Mutating a minibinder against heat shock protein 15

The starting design is a 63-residue helical minibinder that lays its first two helices against heat shock protein 15 from Coprothermobacter. All structures and binding outcomes here are model predictions, with nothing measured at the bench.

Target sequence: MRLDKFLKESGIIKRRTLAQRIIQAGYVKINGKLAKQSDPVKVDDMIEVDTPVAYTRYVVINVERPSKAELQERIKKTDDFS

Starting binder: PENDENVSEEEVDELITRFVDLLESAKDAALRRKAARVLYRLLYGDDDKATIARMIRSVLAQA

The predicted pose of the binder on its target:
Amino acid sequence: MRLDKFLKESGIIKRRTLAQRIIQAGYVKINGKLAKQSDPVKVDDMIEVDTPVAYTRYVVINVERPSKAELQERIKKTDDFS
Amino acid sequence: PENDENVSEEEVDELITRFVDLLESAKDAALRRKAARVLYRLLYGDDDKATIARMIRSVLAQA
């Protein structure tokens, strides 16, 4: 399954367009390497979403429909959004 | 009921595209902070299309 579709179907990024743009902007890695929208996602892959606002890390459990990933870590990058 | 706040998926997608382009190019600190708040809402929030559109348009208007 394509990375952009996987992110949307797993609920990691709720909108496919947002997933596509976030990947293109260089905020997503698979197994420590910068990812592309069309990269295949496999069970046991580690996905990192590292944006200016948060770092999140997931392990892929299932690539069948529905897709599923397990959240491993979430670190909010606080800049005091008051 | 339908009203003037009904935003299409295509319009939201276009606004998201323009928003991420702004995220990558913005240099003004206040603009960058506002964009970050919107990005957080887009990634982790539960906002409807109308709210998403309003938030993005507000950031784009400030650019």

Binder helix 1 follows the target from R15 to A25, forming salt bridges with R15 and R21. Helix 2 brings hydrophobic and aromatic side chains against target I13, V53, A54 and F81, and the loop after it reaches target K14. Mutations are always in the binder, and each candidate is compared with the parent sequence, the best design up to that point.

The first candidate combines L39I and G45D. L39, in helix 2, rests on target V53, while the backbone of loop residue G45 hydrogen-bonds to target K14. Predicted affinity falls sharply. I39 shifts to target T51, D45 hardly reaches K14, and the binder's D46 loses its salt bridge to that lysine. Isoleucine's branching may fit poorly, or the loop may need glycine's flexibility.

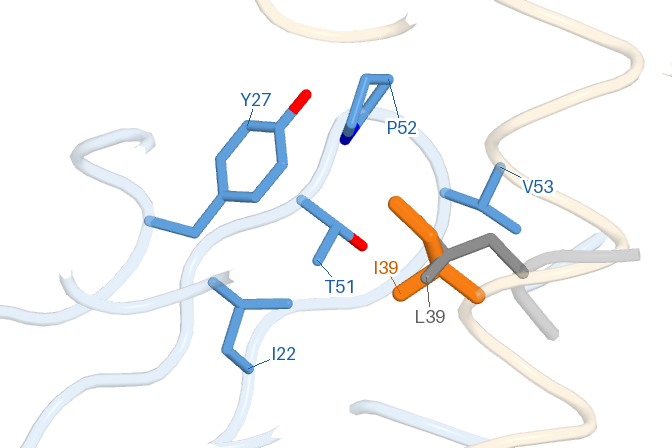
L39I near target T51 and V53, with the old side chain gray, the new one orange and target residues blue. Each close-up shows one of several predicted models, with close polar atoms joined by dashes; the description keeps to bonds found in a majority of the models.

Next come E9L and I52M. E9, in helix 1, forms a salt bridge with target R15, which I52 in helix 3 only grazes. Predicted binding goes down. M52 now lies against R15, but L9 has no lasting contact and the binder's V12 slips off the arginine. The added packing probably cannot repay the lost charge pair.

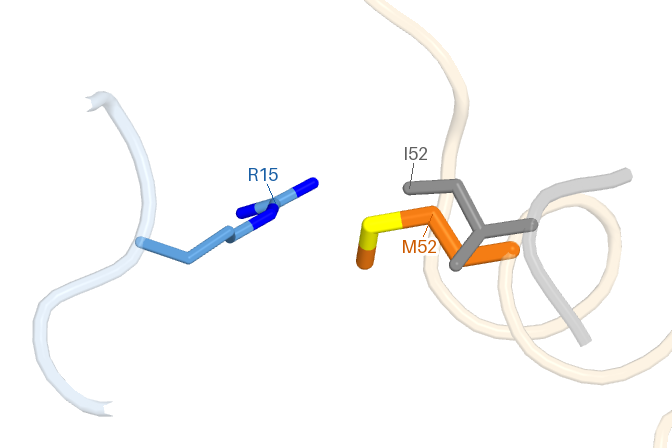
I52M beside target R15.

L42A shortens a helix 2 leucine that brushes target L18, and D46S replaces the loop's salt-bridge partner for target K14. Carrying these, the binder is predicted to bind far worse than the parent. Both new residues barely reach the target. Beyond the lost charge, trimming L42 may weaken the binder's own core.

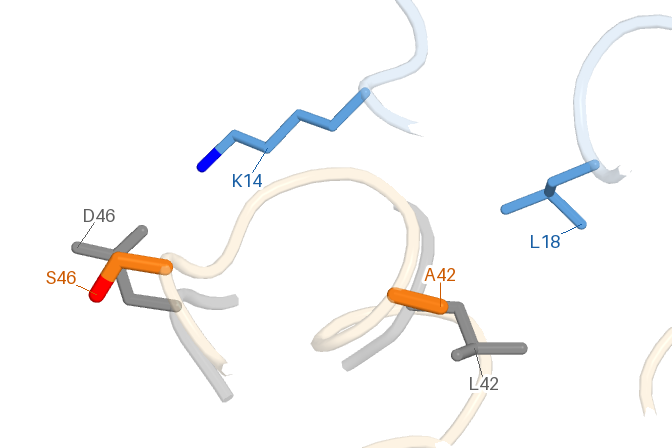
L42A and D46S with target L18 and K14.

L23F in helix 1 and D47Y in the loop replace residues with no steady target contact. With these built in, the target is expected to find the binder a tighter partner, and this becomes the parent sequence. F23 settles on target P52, a plausible gain because aromatic rings pack well on proline, while Y47 stays off the target. The binder's D13 gains a salt bridge to target R15, and L43 reaches target L18. The loop's polar bonds to K14 disappear, so they seem dispensable here.

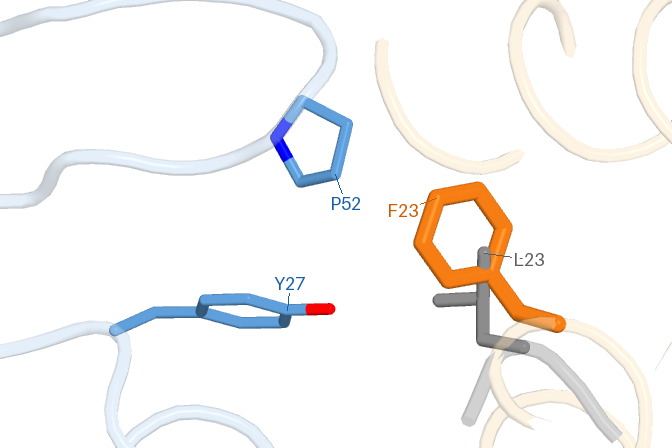
L23F near target Y27 and P52.

T17N and E24L both lie in helix 1, where the threonine now skims target T17 and R21 and the glutamate skims target A25 and Y27. The predicted effect is a tighter hold, so both mutations join the parent sequence. N17 hydrogen-bonds to target R21 through backbone and side chain, its amide suiting the arginine. L24 touches only lightly, though it may suit the nonpolar A25 and Y27 better than a charge does.

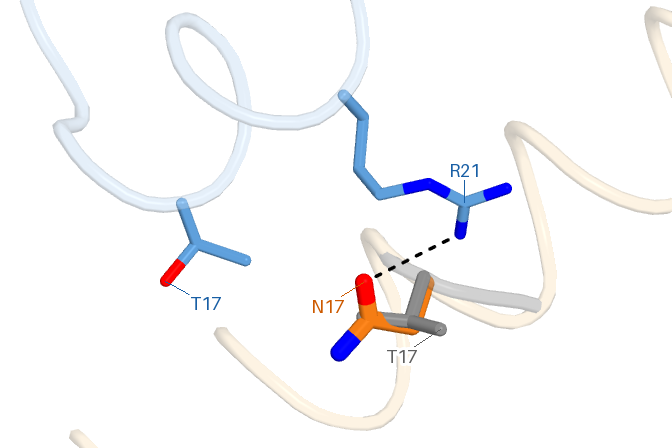
T17N with target T17 and R21.

In helix 2, R33L replaces an arginine that grazes target D80, and Y40E replaces a ring lying on target V53, A54 and K76. Predicted affinity is lower. E40 keeps V53 and forms a salt bridge with K76, but A54 is uncovered and the binder's Y44 loses its hydrogen bond to target T56. L33 only brushes target F81 and S82. Broad ring packing may be worth more here than a charge pair.

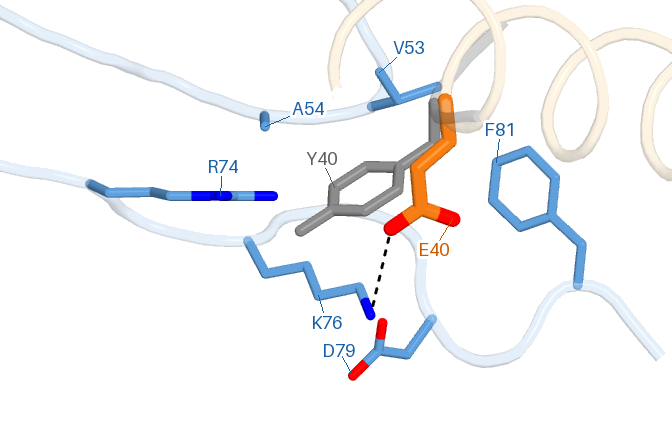
Y40E among target V53, A54, K76 and their neighbors.

N17T returns threonine to the position that hydrogen-bonds target R21, alongside K34R at a helix 2 site with no steady contact. Binding goes down in the prediction. The binder's T17 keeps only the backbone bond, and R34 stays clear of the target. This points to the asparagine side chain as useful, though K34R prevents a clean test.

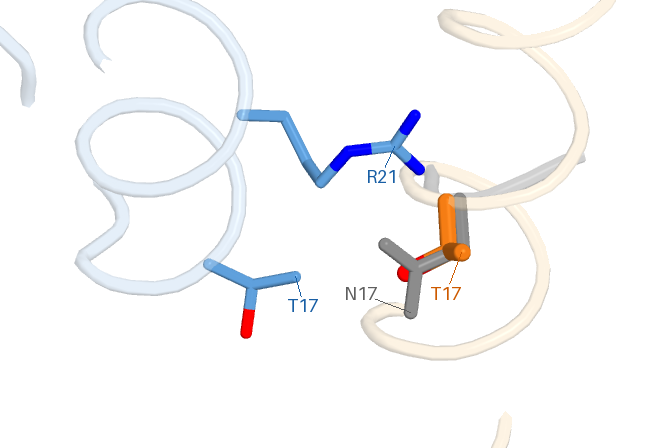
N17T with target T17 and R21.

R33I changes the arginine near target D80, and I52V shortens an isoleucine that by now packs against target R15. This candidate is modelled to bind worse than the parent. I33 has no lasting contact, V52 scarcely reaches R15, and the binder's D13 loses its salt bridge there. Isoleucine may help hold the arginine in position.

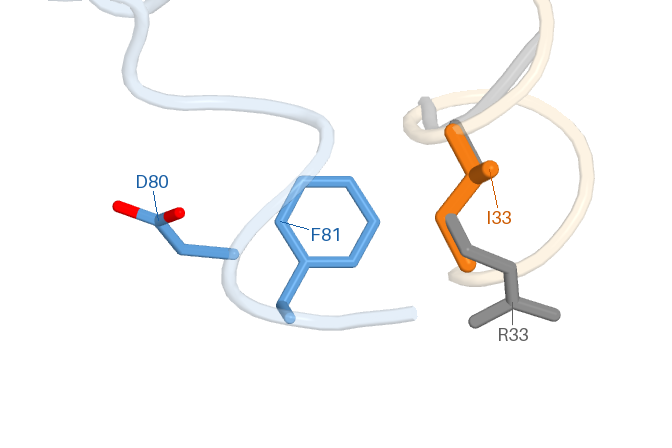
R33I near target D80 and F81.

D13W and N17S alter the polar part of helix 1, where D13 bonds to target R15 and T17, and N17 to target R21. The target is expected to find this a much looser partner. W13 lies on target T17 without the salt bridge or hydrogen bond, and S17 keeps only the backbone bond. Bulk seems a poor substitute for matched polar groups.

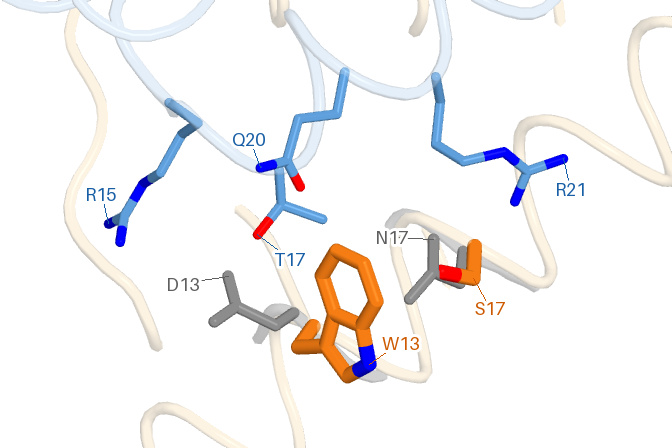
D13W and N17S with target R15, T17 and R21.

V20W enlarges a helix 1 valine resting on target R21. Y44W enlarges a helix 2 tyrosine that covers target A54, T56 and R74 and hydrogen-bonds to T56. The predicted hold is far looser. W20 spreads over target L18, R21, I22, A25 and Y27, and W44 adds K76 but loses the hydrogen bond. Meanwhile the binder's Y40 leaves target V53 and A54, and L43 leaves L18, suggesting that the big rings displace existing packing.

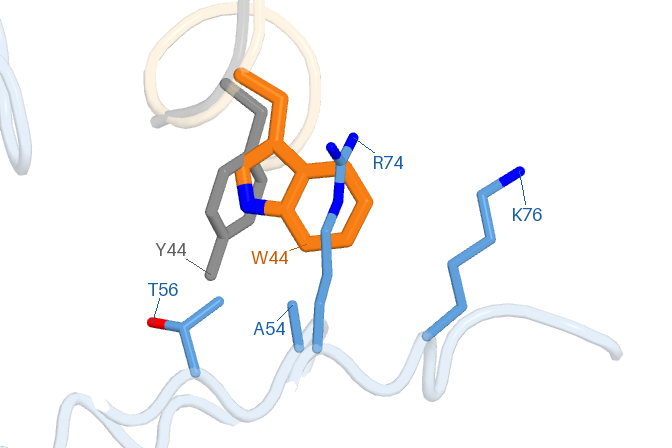
Y44W against target A54, T56, R74 and K76.

R37F and L39R are both in helix 2, where R37 has no steady contact and L39 sits on target V53. Predicted affinity drops steeply. F37 finds no partner, while R39 moves onto target P52 and the binder's F23 loses that proline. A long charged side chain probably suits this nonpolar patch badly.

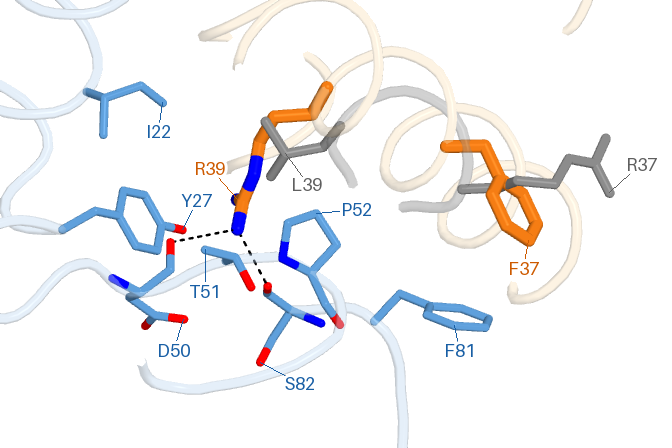
R37F and L39R with nearby target residues, including P52 and F81.

I16S replaces a helix 1 isoleucine packed against target R15, T17 and L18, while R33H replaces the arginine skimming target D80. Modelled binding declines. S16 barely reaches target T17, and H33 only grazes target D79 and F81. The lost hydrophobic packing is the likelier cause, although every candidate that changes R33 has also fallen short.

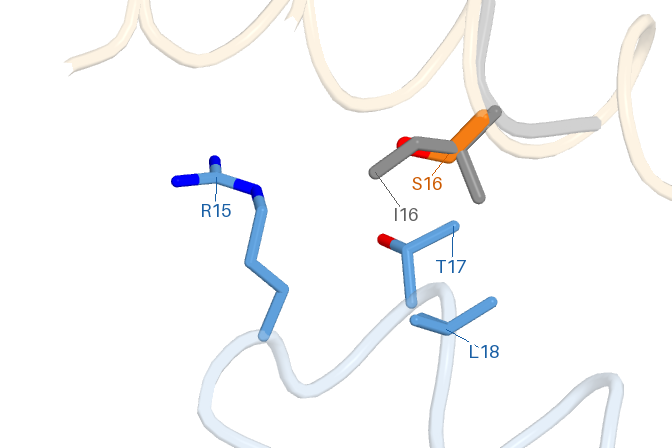
I16S with target R15, T17 and L18.

L24K puts a charge where leucine brushes target R21, A25 and Y27, and L43V shortens a helix 2 residue nestled against target I13, L18 and I22. With both, the binder is predicted to bind far worse than the parent. K24 loses touch with the target, and V43 only skims the hydrophobic cluster, which seems to need leucine's reach.

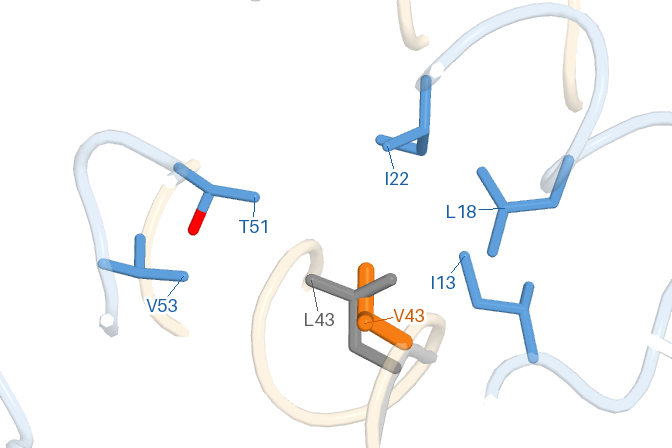
L43V facing target I13, L18 and I22.

L39N changes the leucine on target V53, together with I52V at the isoleucine on target R15. The target should find this a far looser partner, by the prediction. N39 still meets V53 but presents a polar amide to a nonpolar surface. V52 again recedes from R15, and the binder's D13 salt bridge goes. Isoleucine, arginine and asparagine at 39 all accompany large losses, suggesting that leucine's shape and hydrophobicity both matter, though none is tested alone.

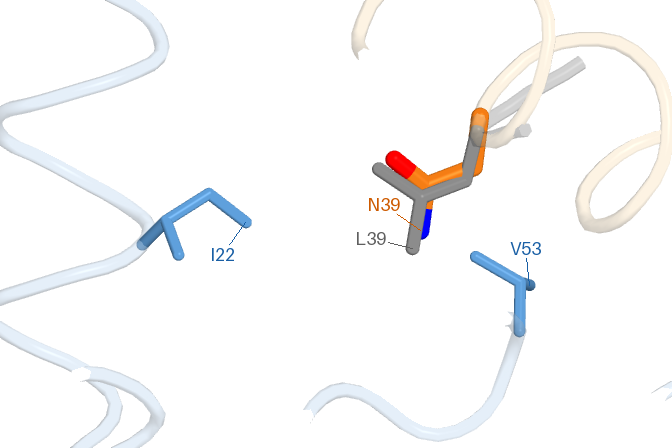
L39N beside target I22 and V53.

I16F enlarges the residue against target R15, T17 and L18, and D46E lengthens the loop aspartate now resting on target K14. The computed hold loosens greatly. E46 still meets K14, and F16 keeps R15 and L18 but loses target T17. The binder's V12 and L43 come away from R15 and L18 respectively, so the ring may crowd a space that serine underfills.

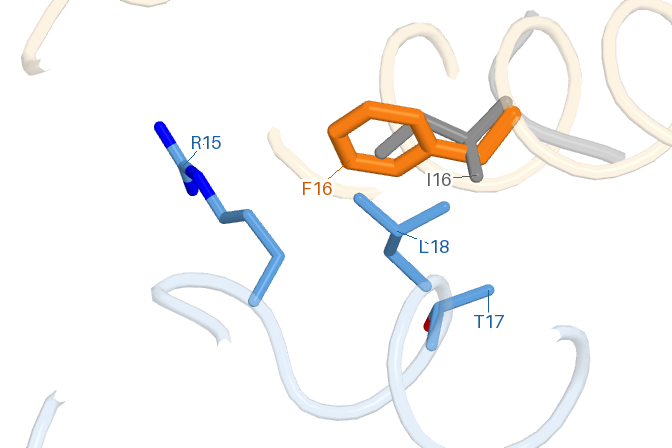
I16F with target R15, T17 and L18.

D21N neutralizes the helix 1 aspartate that pairs with target R21, and L24I reshapes the leucine near target R21, A25 and Y27. Predicted affinity is down. N21 offers a hydrogen bond in place of the salt bridge, and I24 grazes only A25. The arginine probably prefers a full negative charge.

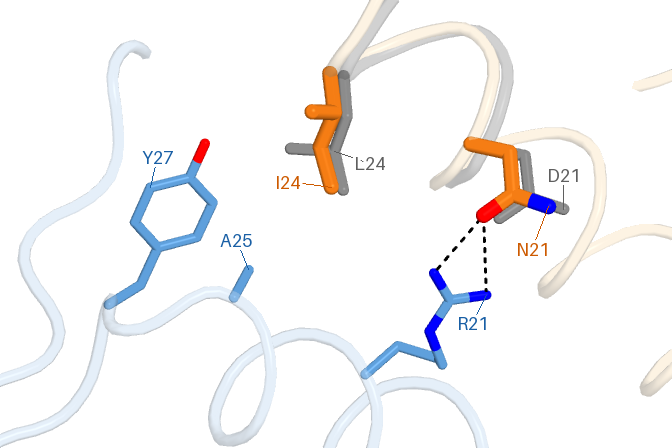
D21N and L24I with target R21, A25 and Y27.

The best design overall carries T17N, L23F, E24L and D47Y. It is predicted to bind far better than the start, with a confidently modelled interface.

Final binder: PENDENVSEEEVDELINRFVDLFLSAKDAALRRKAARVLYRLLYGDYDKATIARMIRSVLAQA

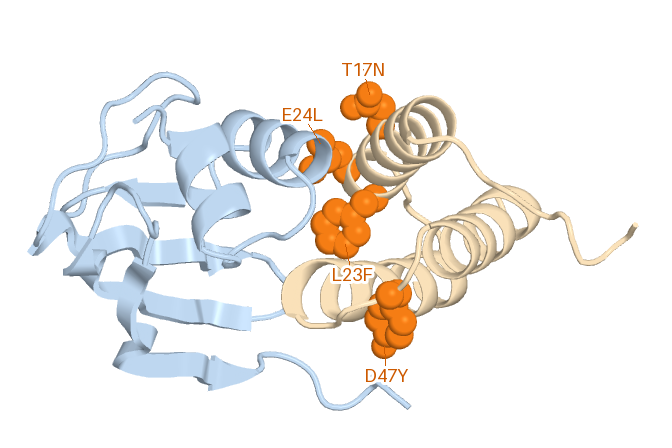
The final complex, with the target pale blue, the binder pale orange and side chains that differ from the start as orange spheres.

Because mutations come in pairs, preferences at single positions remain inferences. Along helix 1, the predictions favor polar partners for the target's arginines: acidic E9 and D13 for R15, and N17 with acidic D21 for R21. Around these they favor moderate hydrophobic side chains at V12, I16, V20 and helix 3's I52, with an aromatic F23 on target P52.

Along helix 2, they favor leucine at 39 for target V53 and at 43 for target I13, L18 and I22. Tyrosines at 40 and 44 cover the surface around target A54, with Y44 hydrogen-bonding to T56. The predictions argue against neutralizing the helix 1 acids, shortening the packed side chains, putting polar groups at 39, or forcing larger rings into occupied positions such as 16, 20 and 44.